# Designing a minibinder for a cyclophilin-like protein

The binder covers a patch of strands and loops on a bacterial cyclophilin-like domain-containing protein, where aromatic side chains lie among polar ones. Nobody has measured binding here: every structure and outcome is a computed prediction.

Target sequence: MLKTLALTLTLLLSFTMAACSSTSGTNAKIDQTTTNVAQTAPTDAVQRIRLTLANQDELILKLNGTRAAEDFLSLLPLELTCKDFNNTEKVAYLPRRLDTQGAPAGFDPQTGSFAYYAPWGNLAFFYRDYSYANSLIELGTVESGIEKLAAFDNDFTIKLERLP

Starting binder, 84 residues: NSVSSLTDEEILEEIKEEANEPNGPDDQLKFLLRKLWDKLARGEISAEQAKEVFELMVKETPGVDAETIAELRRSLEEFIAENQ

Folding the sequences together gives this model.
Amino acid sequence: MLKTLALTLTLLLSFTMAACSSTSGTNAKIDQTTTNVAQTAPTDAVQRIRLTLANQDELILKLNGTRAAEDFLSLLPLELTCKDFNNTEKVAYLPRRLDTQGAPAGFDPQTGSFAYYAPWGNLAFFYRDYSYANSLIELGTVESGIEKLAAFDNDFTIKLERLP
Amino acid sequence: NSVSSLTDEEILEEIKEEANEPNGPDDQLKFLLRKLWDKLARGEISAEQAKEVFELMVKETPGVDAETIAELRRSLEEFIAENQ
Repeated sequence: MLKTLALTLTLLLSFTMAACSSTSGTNAKIDQTTTNVAQTAPTDAVQRIRLTLANQDELILKLNGTRAAEDFLSLLPLELTCKDFNNTEKVAYLPRRLDTQGAPAGFDPQTGSFAYYAPWGNLAFFYRDYSYANSLIELGTVESGIEKLAAFDNDFTIKLERLP
Repeated sequence: NSVSSLTDEEILEEIKEEANEPNGPDDQLKFLLRKLWDKLARGEISAEQAKEVFELMVKETPGVDAETIAELRRSLEEFIAENQ
């Protein structure tokens, strides 16, 4: 069933005027009661999510609260095929691209880095240090157990879920 | 002017030295392109050299399907346009 979902109507909801909605704004940190609409502000709290491997091992990802990381959160839950890339990272392709507006030009990953490679729309879990890569965007880190993810020799399924 | 004194083949060989063990030709080509992008973004090669080296990469990486090659070529062209 092939549907050309040419939603070329990317309605540019020009919100240069964030005030166009009937929101109360974000000033409500002091007066929380009016702020049910002001919840659009970025969260300051580190978000943690669960990564479940094919053998049922569970790892925790700590997200860094960036725009891309928040957009990634909005896709969860996900079940993806994960595969090795260049013997340095495990990658999984997302069903759509993340919003990377304002992200740094690139990133120098370390063992345990959790990132997104914008040009191809994939998550990357680094299990070895790597050099700076342009268009690689940090989303957070694997809290512990990266070696368990590295140990898979073949493609495997992963599940990504918000924590309660 | 002297963005790079290396030939296209020398640039490709330098990039290949960073590969560990790509999983098949698609991943190999993607890895090489990622490294080519880094060189272009750092100003180590010109846009014209980047296009030439990419075509050499395609020639030397048999087994990649044509749709993947077209997507990667488009990515390179878009990157070049953004970095003019």

Each round makes replacements in the baseline, the best binder so far.

## Helix 2 and the aromatic patch

Problem: In the first round, is F31M/R34V predicted to bind better, worse or the same?

Solution: Worse, with no reliable pose. In the baseline, F31 rests against the target's F85, N86 and Y130, while R34 lies along several aromatic rings and forms a salt bridge with target E89. Valine has neither that reach nor that charge, though methionine may share the blame.

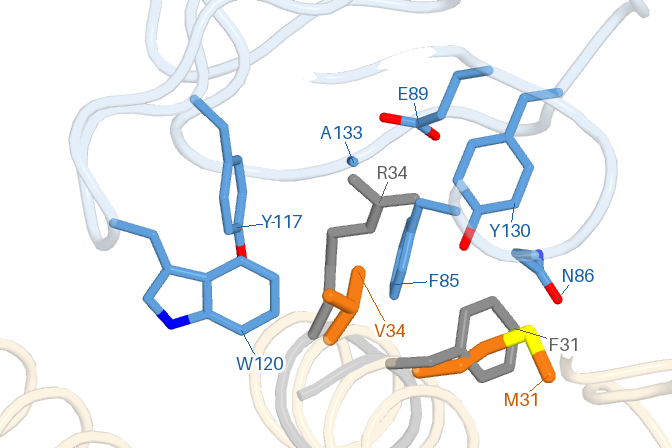
F31M/R34V near target F85, E89 and Y130, with old side chains gray, new ones orange and target residues blue. Here and below, any dashes link polar atoms that lie close in one sampled model; the description keeps to bonds found in a majority of the models.

Problem: Is the interaction likely to be reinforced by E21F/D27E/D38Q?

Solution: No, it is likely much undermined. Originally, E21 grazes the target, D27 meets target F85, and D38 hydrogen-bonds to the backbone of target N134. Longer side chains may fit poorly at 27 or 38, but the pose is too uncertain to tell.

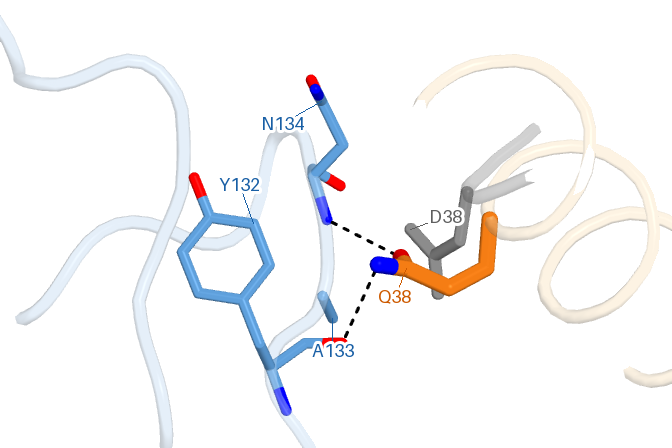
D38Q beside target Y132, A133 and N134.

Problem: If we introduce E21S/W37F/D38N, should we expect improvement?

Solution: Yes, a large one, and this becomes the baseline. The pose shifts, and S21 bonds through its backbone to target N87, although binder N20 loses its bond to N86. F37 leaves target Y117 but keeps P119 and W120. N38 bonds to the target backbone at both Y132 and N134, plausibly because an amide can donate hydrogen bonds as well as accept them.

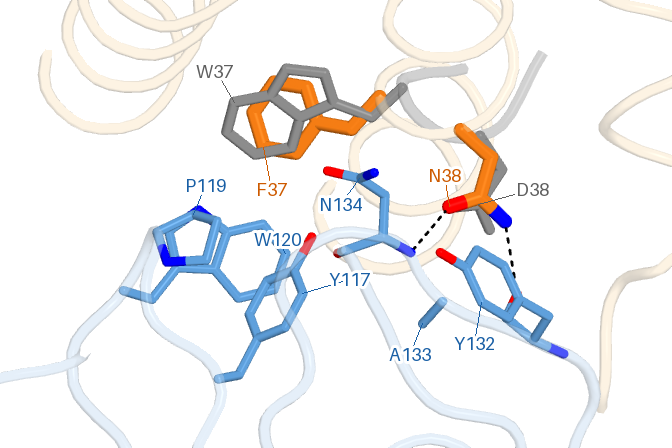
W37F/D38N with target P119, W120, Y132 and N134.

## The loop before helix 2

Problem: True or false: N20G/N83H weakens predicted binding.

Solution: False, it strengthens it, and both replacements are kept. G20 gives up most contact with target N86, and binder position 83 stays peripheral. However, S21 gains a backbone bond to target N86, and N23 bonds to target N87. Glycine's flexibility may let the loop settle.

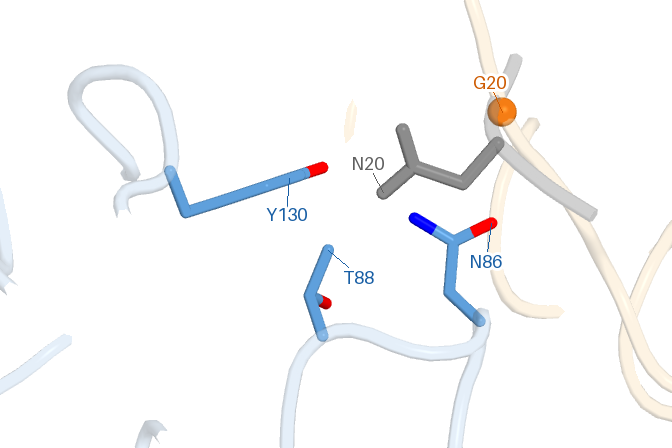
N20G near target N86.

Problem: What is the predicted impact of E17G/S21P/P22G on binding strength?

Solution: It decreases. Positions 17 and 22 offer little contact either way, but P21 loses the backbone bonds to target N86 and N87, perhaps because proline lacks an amide hydrogen. N23 also releases target N87. A new salt bridge from D27 to target K83 does not compensate.

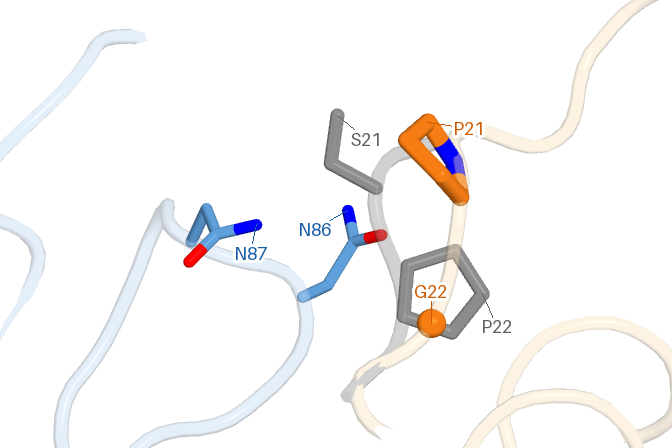
S21P/P22G beside target N86 and N87.

## Helices 2 and 4

Problem: Would P22G/R34Q/E82Q likely compromise the binder's hold?

Solution: Yes, likely severely. Neutral Q34 still meets the target's Y117 and Y130 but loses F85 and the E89 salt bridge. S21 also detaches, possibly because G22 loosens the loop. Position 82 makes no lasting contact before or after.

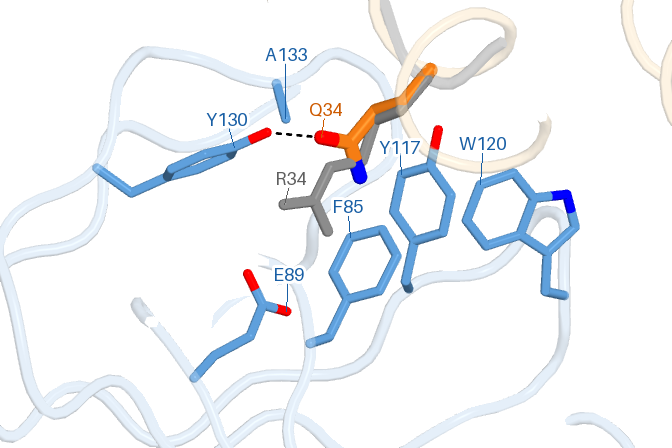
R34Q among target F85, E89, Y117 and Y130.

Problem: Does E18R/F31H/F79A give better, worse or unchanged predicted binding?

Solution: Much worse. H31 keeps its neighbours and adds a hydrogen bond to target Y130, while R18 loses a faint contact with target S131. A79 no longer reaches target P119, and F37 slips off target W120. Lost hydrophobic contact may outweigh the added polar bonds.

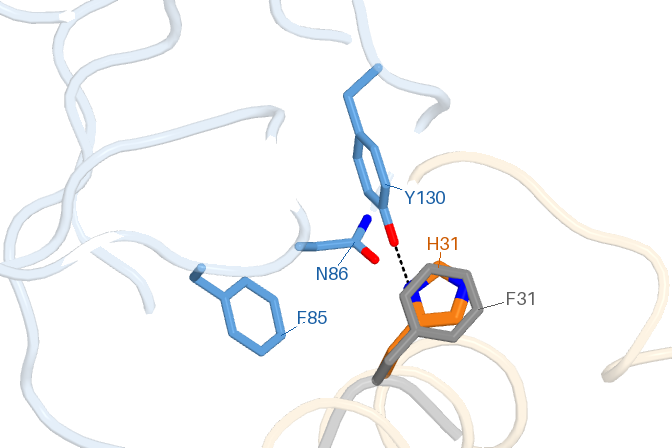
F31H with target F85, N86 and Y130.

Problem: Is R34V/L72Q/F79L likely to reinforce the interaction?

Solution: No, it likely undermines it badly, leaving no trustworthy pose. Valine again removes the charge that pairs with target E89. A polar residue replaces the leucine against target W120, and the ring against target P119 disappears. Any of these could contribute.

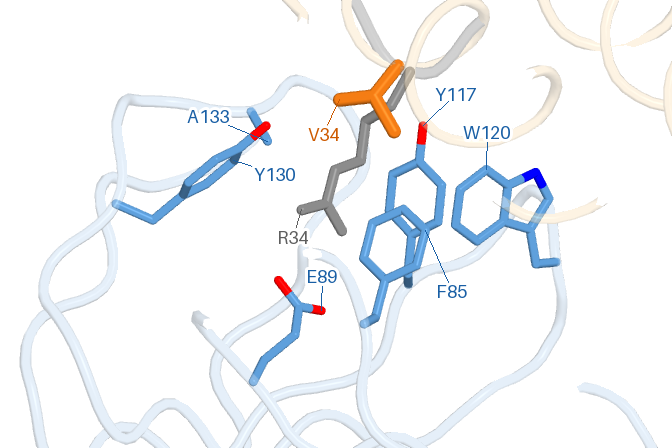
R34V near target E89, Y117 and Y130.

Problem: Should we expect A41L/F79Y/E82I to improve the binder?

Solution: No, expect a steep decline. L41 still meets target N134, Y79 keeps target P119 and adds a bond to S135, and I82 stays clear. N38 trades its bond to the target's Y132 backbone for another to N134. These modest changes do not explain so large a drop.

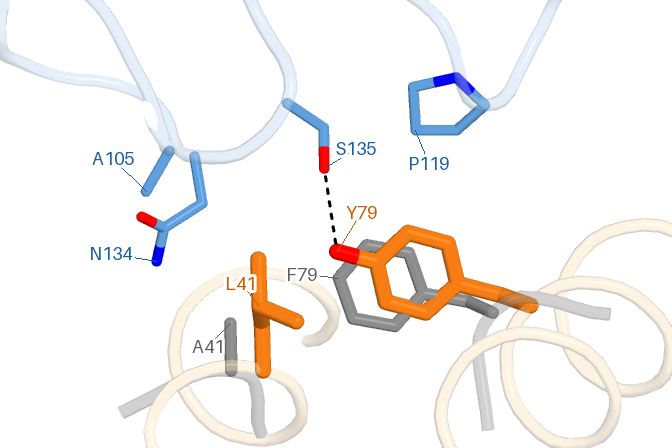
A41L/F79Y near target P119, N134 and S135.

Problem: True or false: K35I/F37M/E82Y makes a weaker binder in the model.

Solution: True, much weaker. Isoleucine cannot reproduce K35's hydrogen bonds to target Y130 and S131. M37 keeps target W120 but swaps P119 for Y117, while Y82 adds no contact. The pose moves and S21 lets go, suggesting that changes on the helix can reach the loop.

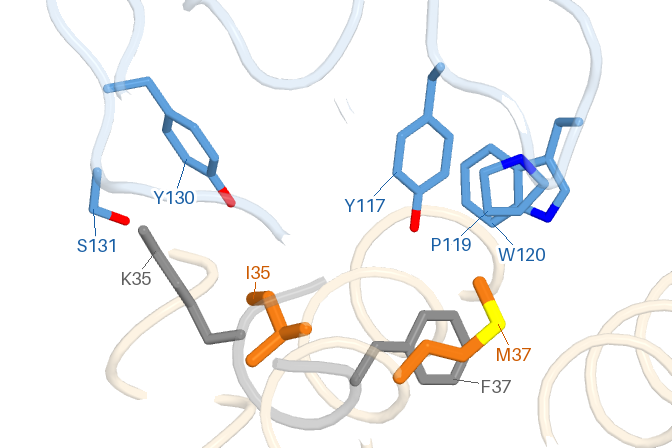
K35I/F37M with target P119, W120, Y130 and S131.

## The loop and the start of helix 2

Problem: How is P22I/N23T/K30M predicted to affect binding strength?

Solution: It falls sharply. M30 covers the target's F85 and W120 as lysine does, and I22 gains contact with target N86. But T23 loses the bonds to target D84 and N87, and S21 loses its hold too. The disturbed loop is the likelier cause.

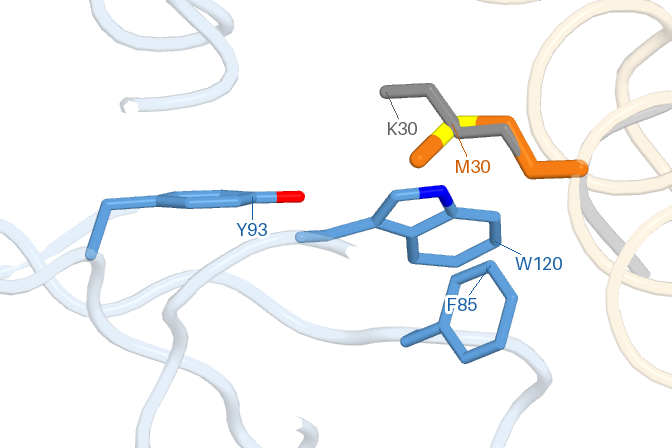
K30M by target F85, Y93 and W120, with the old binder laid onto the new pose.

Problem: Would A19P/S21N/A66E likely compromise the hold on the target?

Solution: Unlikely; the hold probably tightens, and this becomes the baseline. N21 preserves the backbone bonds to target N86 and N87. D27 gains a bond to the target's N86 backbone, despite nearing the like-charged D84. Neither 19 nor 66 makes steady contact, though proline might stiffen the loop usefully.

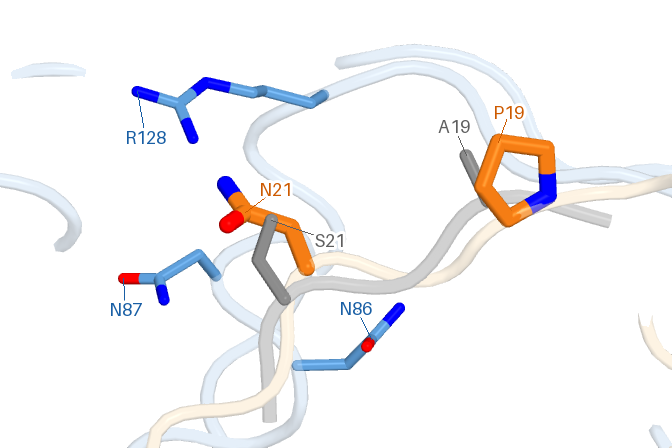
A19P/S21N near target N86 and N87.

## Along the helical face

Problem: Is K30I/L33M/A41H predicted to bind better, worse or the same?

Solution: Far worse. I30 and M33 retain their aromatic partners, and H41 exchanges contact with target N134 for a bond to S135. Some packing is gained elsewhere, but N23 loses target D84 and D27 loses target F85. The contacts reveal no single cause.

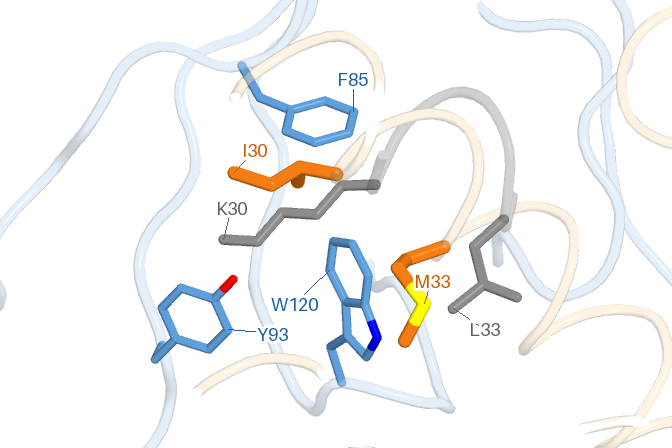
K30I/L33M against target F85 and W120.

Problem: Is K35H/S75E likely to strengthen the interaction?

Solution: No, it likely weakens it greatly. H35 bonds to target Y130 instead of S131. E75 keeps serine's hydrogen bond to target W120 and also presses against the ring, while L72 loses contact with it. The larger, charged side chain may crowd this hydrophobic spot.

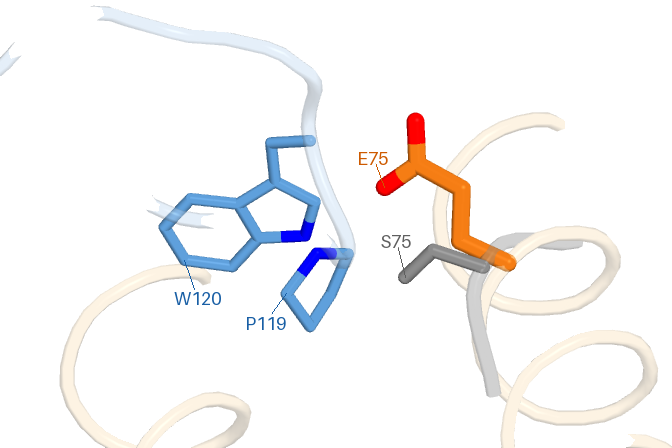
S75E beside target P119 and W120.

Problem: If we introduce E18M/D27H/R42K, should we expect a gain?

Solution: No, expect a large decline. M18 forfeits glutamate's bond to target S131, and K42 loses a glancing contact with target Y132. H27 removes the like-charge pairing with target D84 and bonds to its backbone instead of N86's. Relieving that apparent repulsion is evidently not enough.

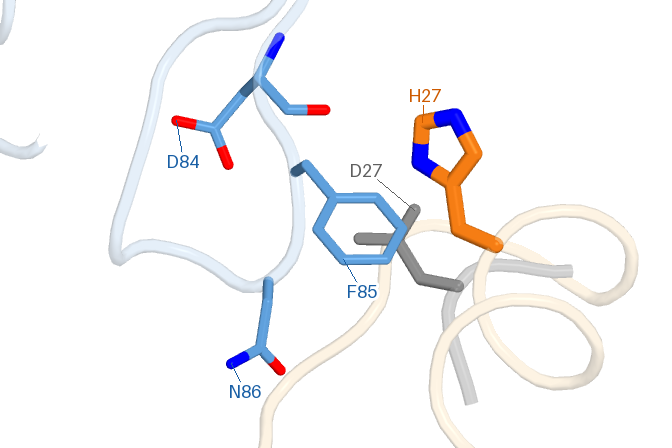
D27H with target D84, F85 and N86.

Problem: True or false: R34Y/F37V/R42E lowers predicted affinity.

Solution: True, and by a lot. Y34 lies among the target's aromatic rings but loses the E89 salt bridge and Y130 hydrogen bond. V37 seems too short to reach target P119 and W120, and E42 remains marginal. N38 and S75 each lose a hydrogen bond as well.

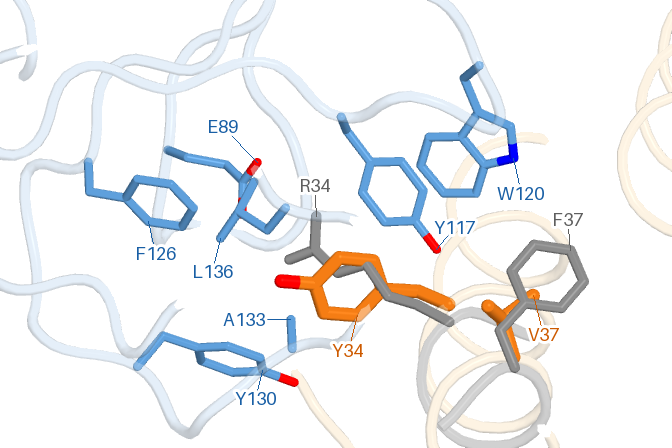
R34Y/F37V among target E89, Y117, W120 and Y130.

## The whole interface

The best design carries A19P/N20G/E21N/W37F/D38N/A66E/N83H and is predicted, with a confident interface, to bind far better than the start.

Final binder: NSVSSLTDEEILEEIKEEPGNPNGPDDQLKFLLRKLFNKLARGEISAEQAKEVFELMVKETPGVDEETIAELRRSLEEFIAEHQ

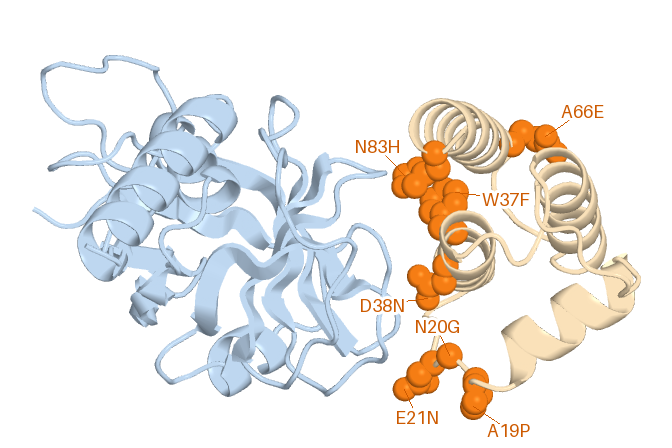
The final complex, with the target pale blue, the binder pale orange and side chains changed from the start as orange spheres.

What does this target want? Replacements always come in groups, so preferences at single positions are inferences.

The predictions favor arginine at binder position 34, long enough to lie across the target's aromatic rings and charged to pair with E89. Around target P119 and W120 they favor hydrophobic F37, F79, L33 and L72, with a small polar S75. The binder's K30 and F31 extend this cover to target F85 and Y130.

At the polar edges, they favor hydrogen-bonding side chains: N38 for the target's Y132 and N134 backbone, and K35 and E18 for target S131. The binder loop does best with G20, serine or asparagine at 21, P22 and N23, which together with D27 engage target D84 to N87.

They disfavor removing the charge at 34, aliphatic residues at 37 or 79, bulk at 41 or 75, and changes that pull the loop off target N86 and N87, even when new contacts form elsewhere.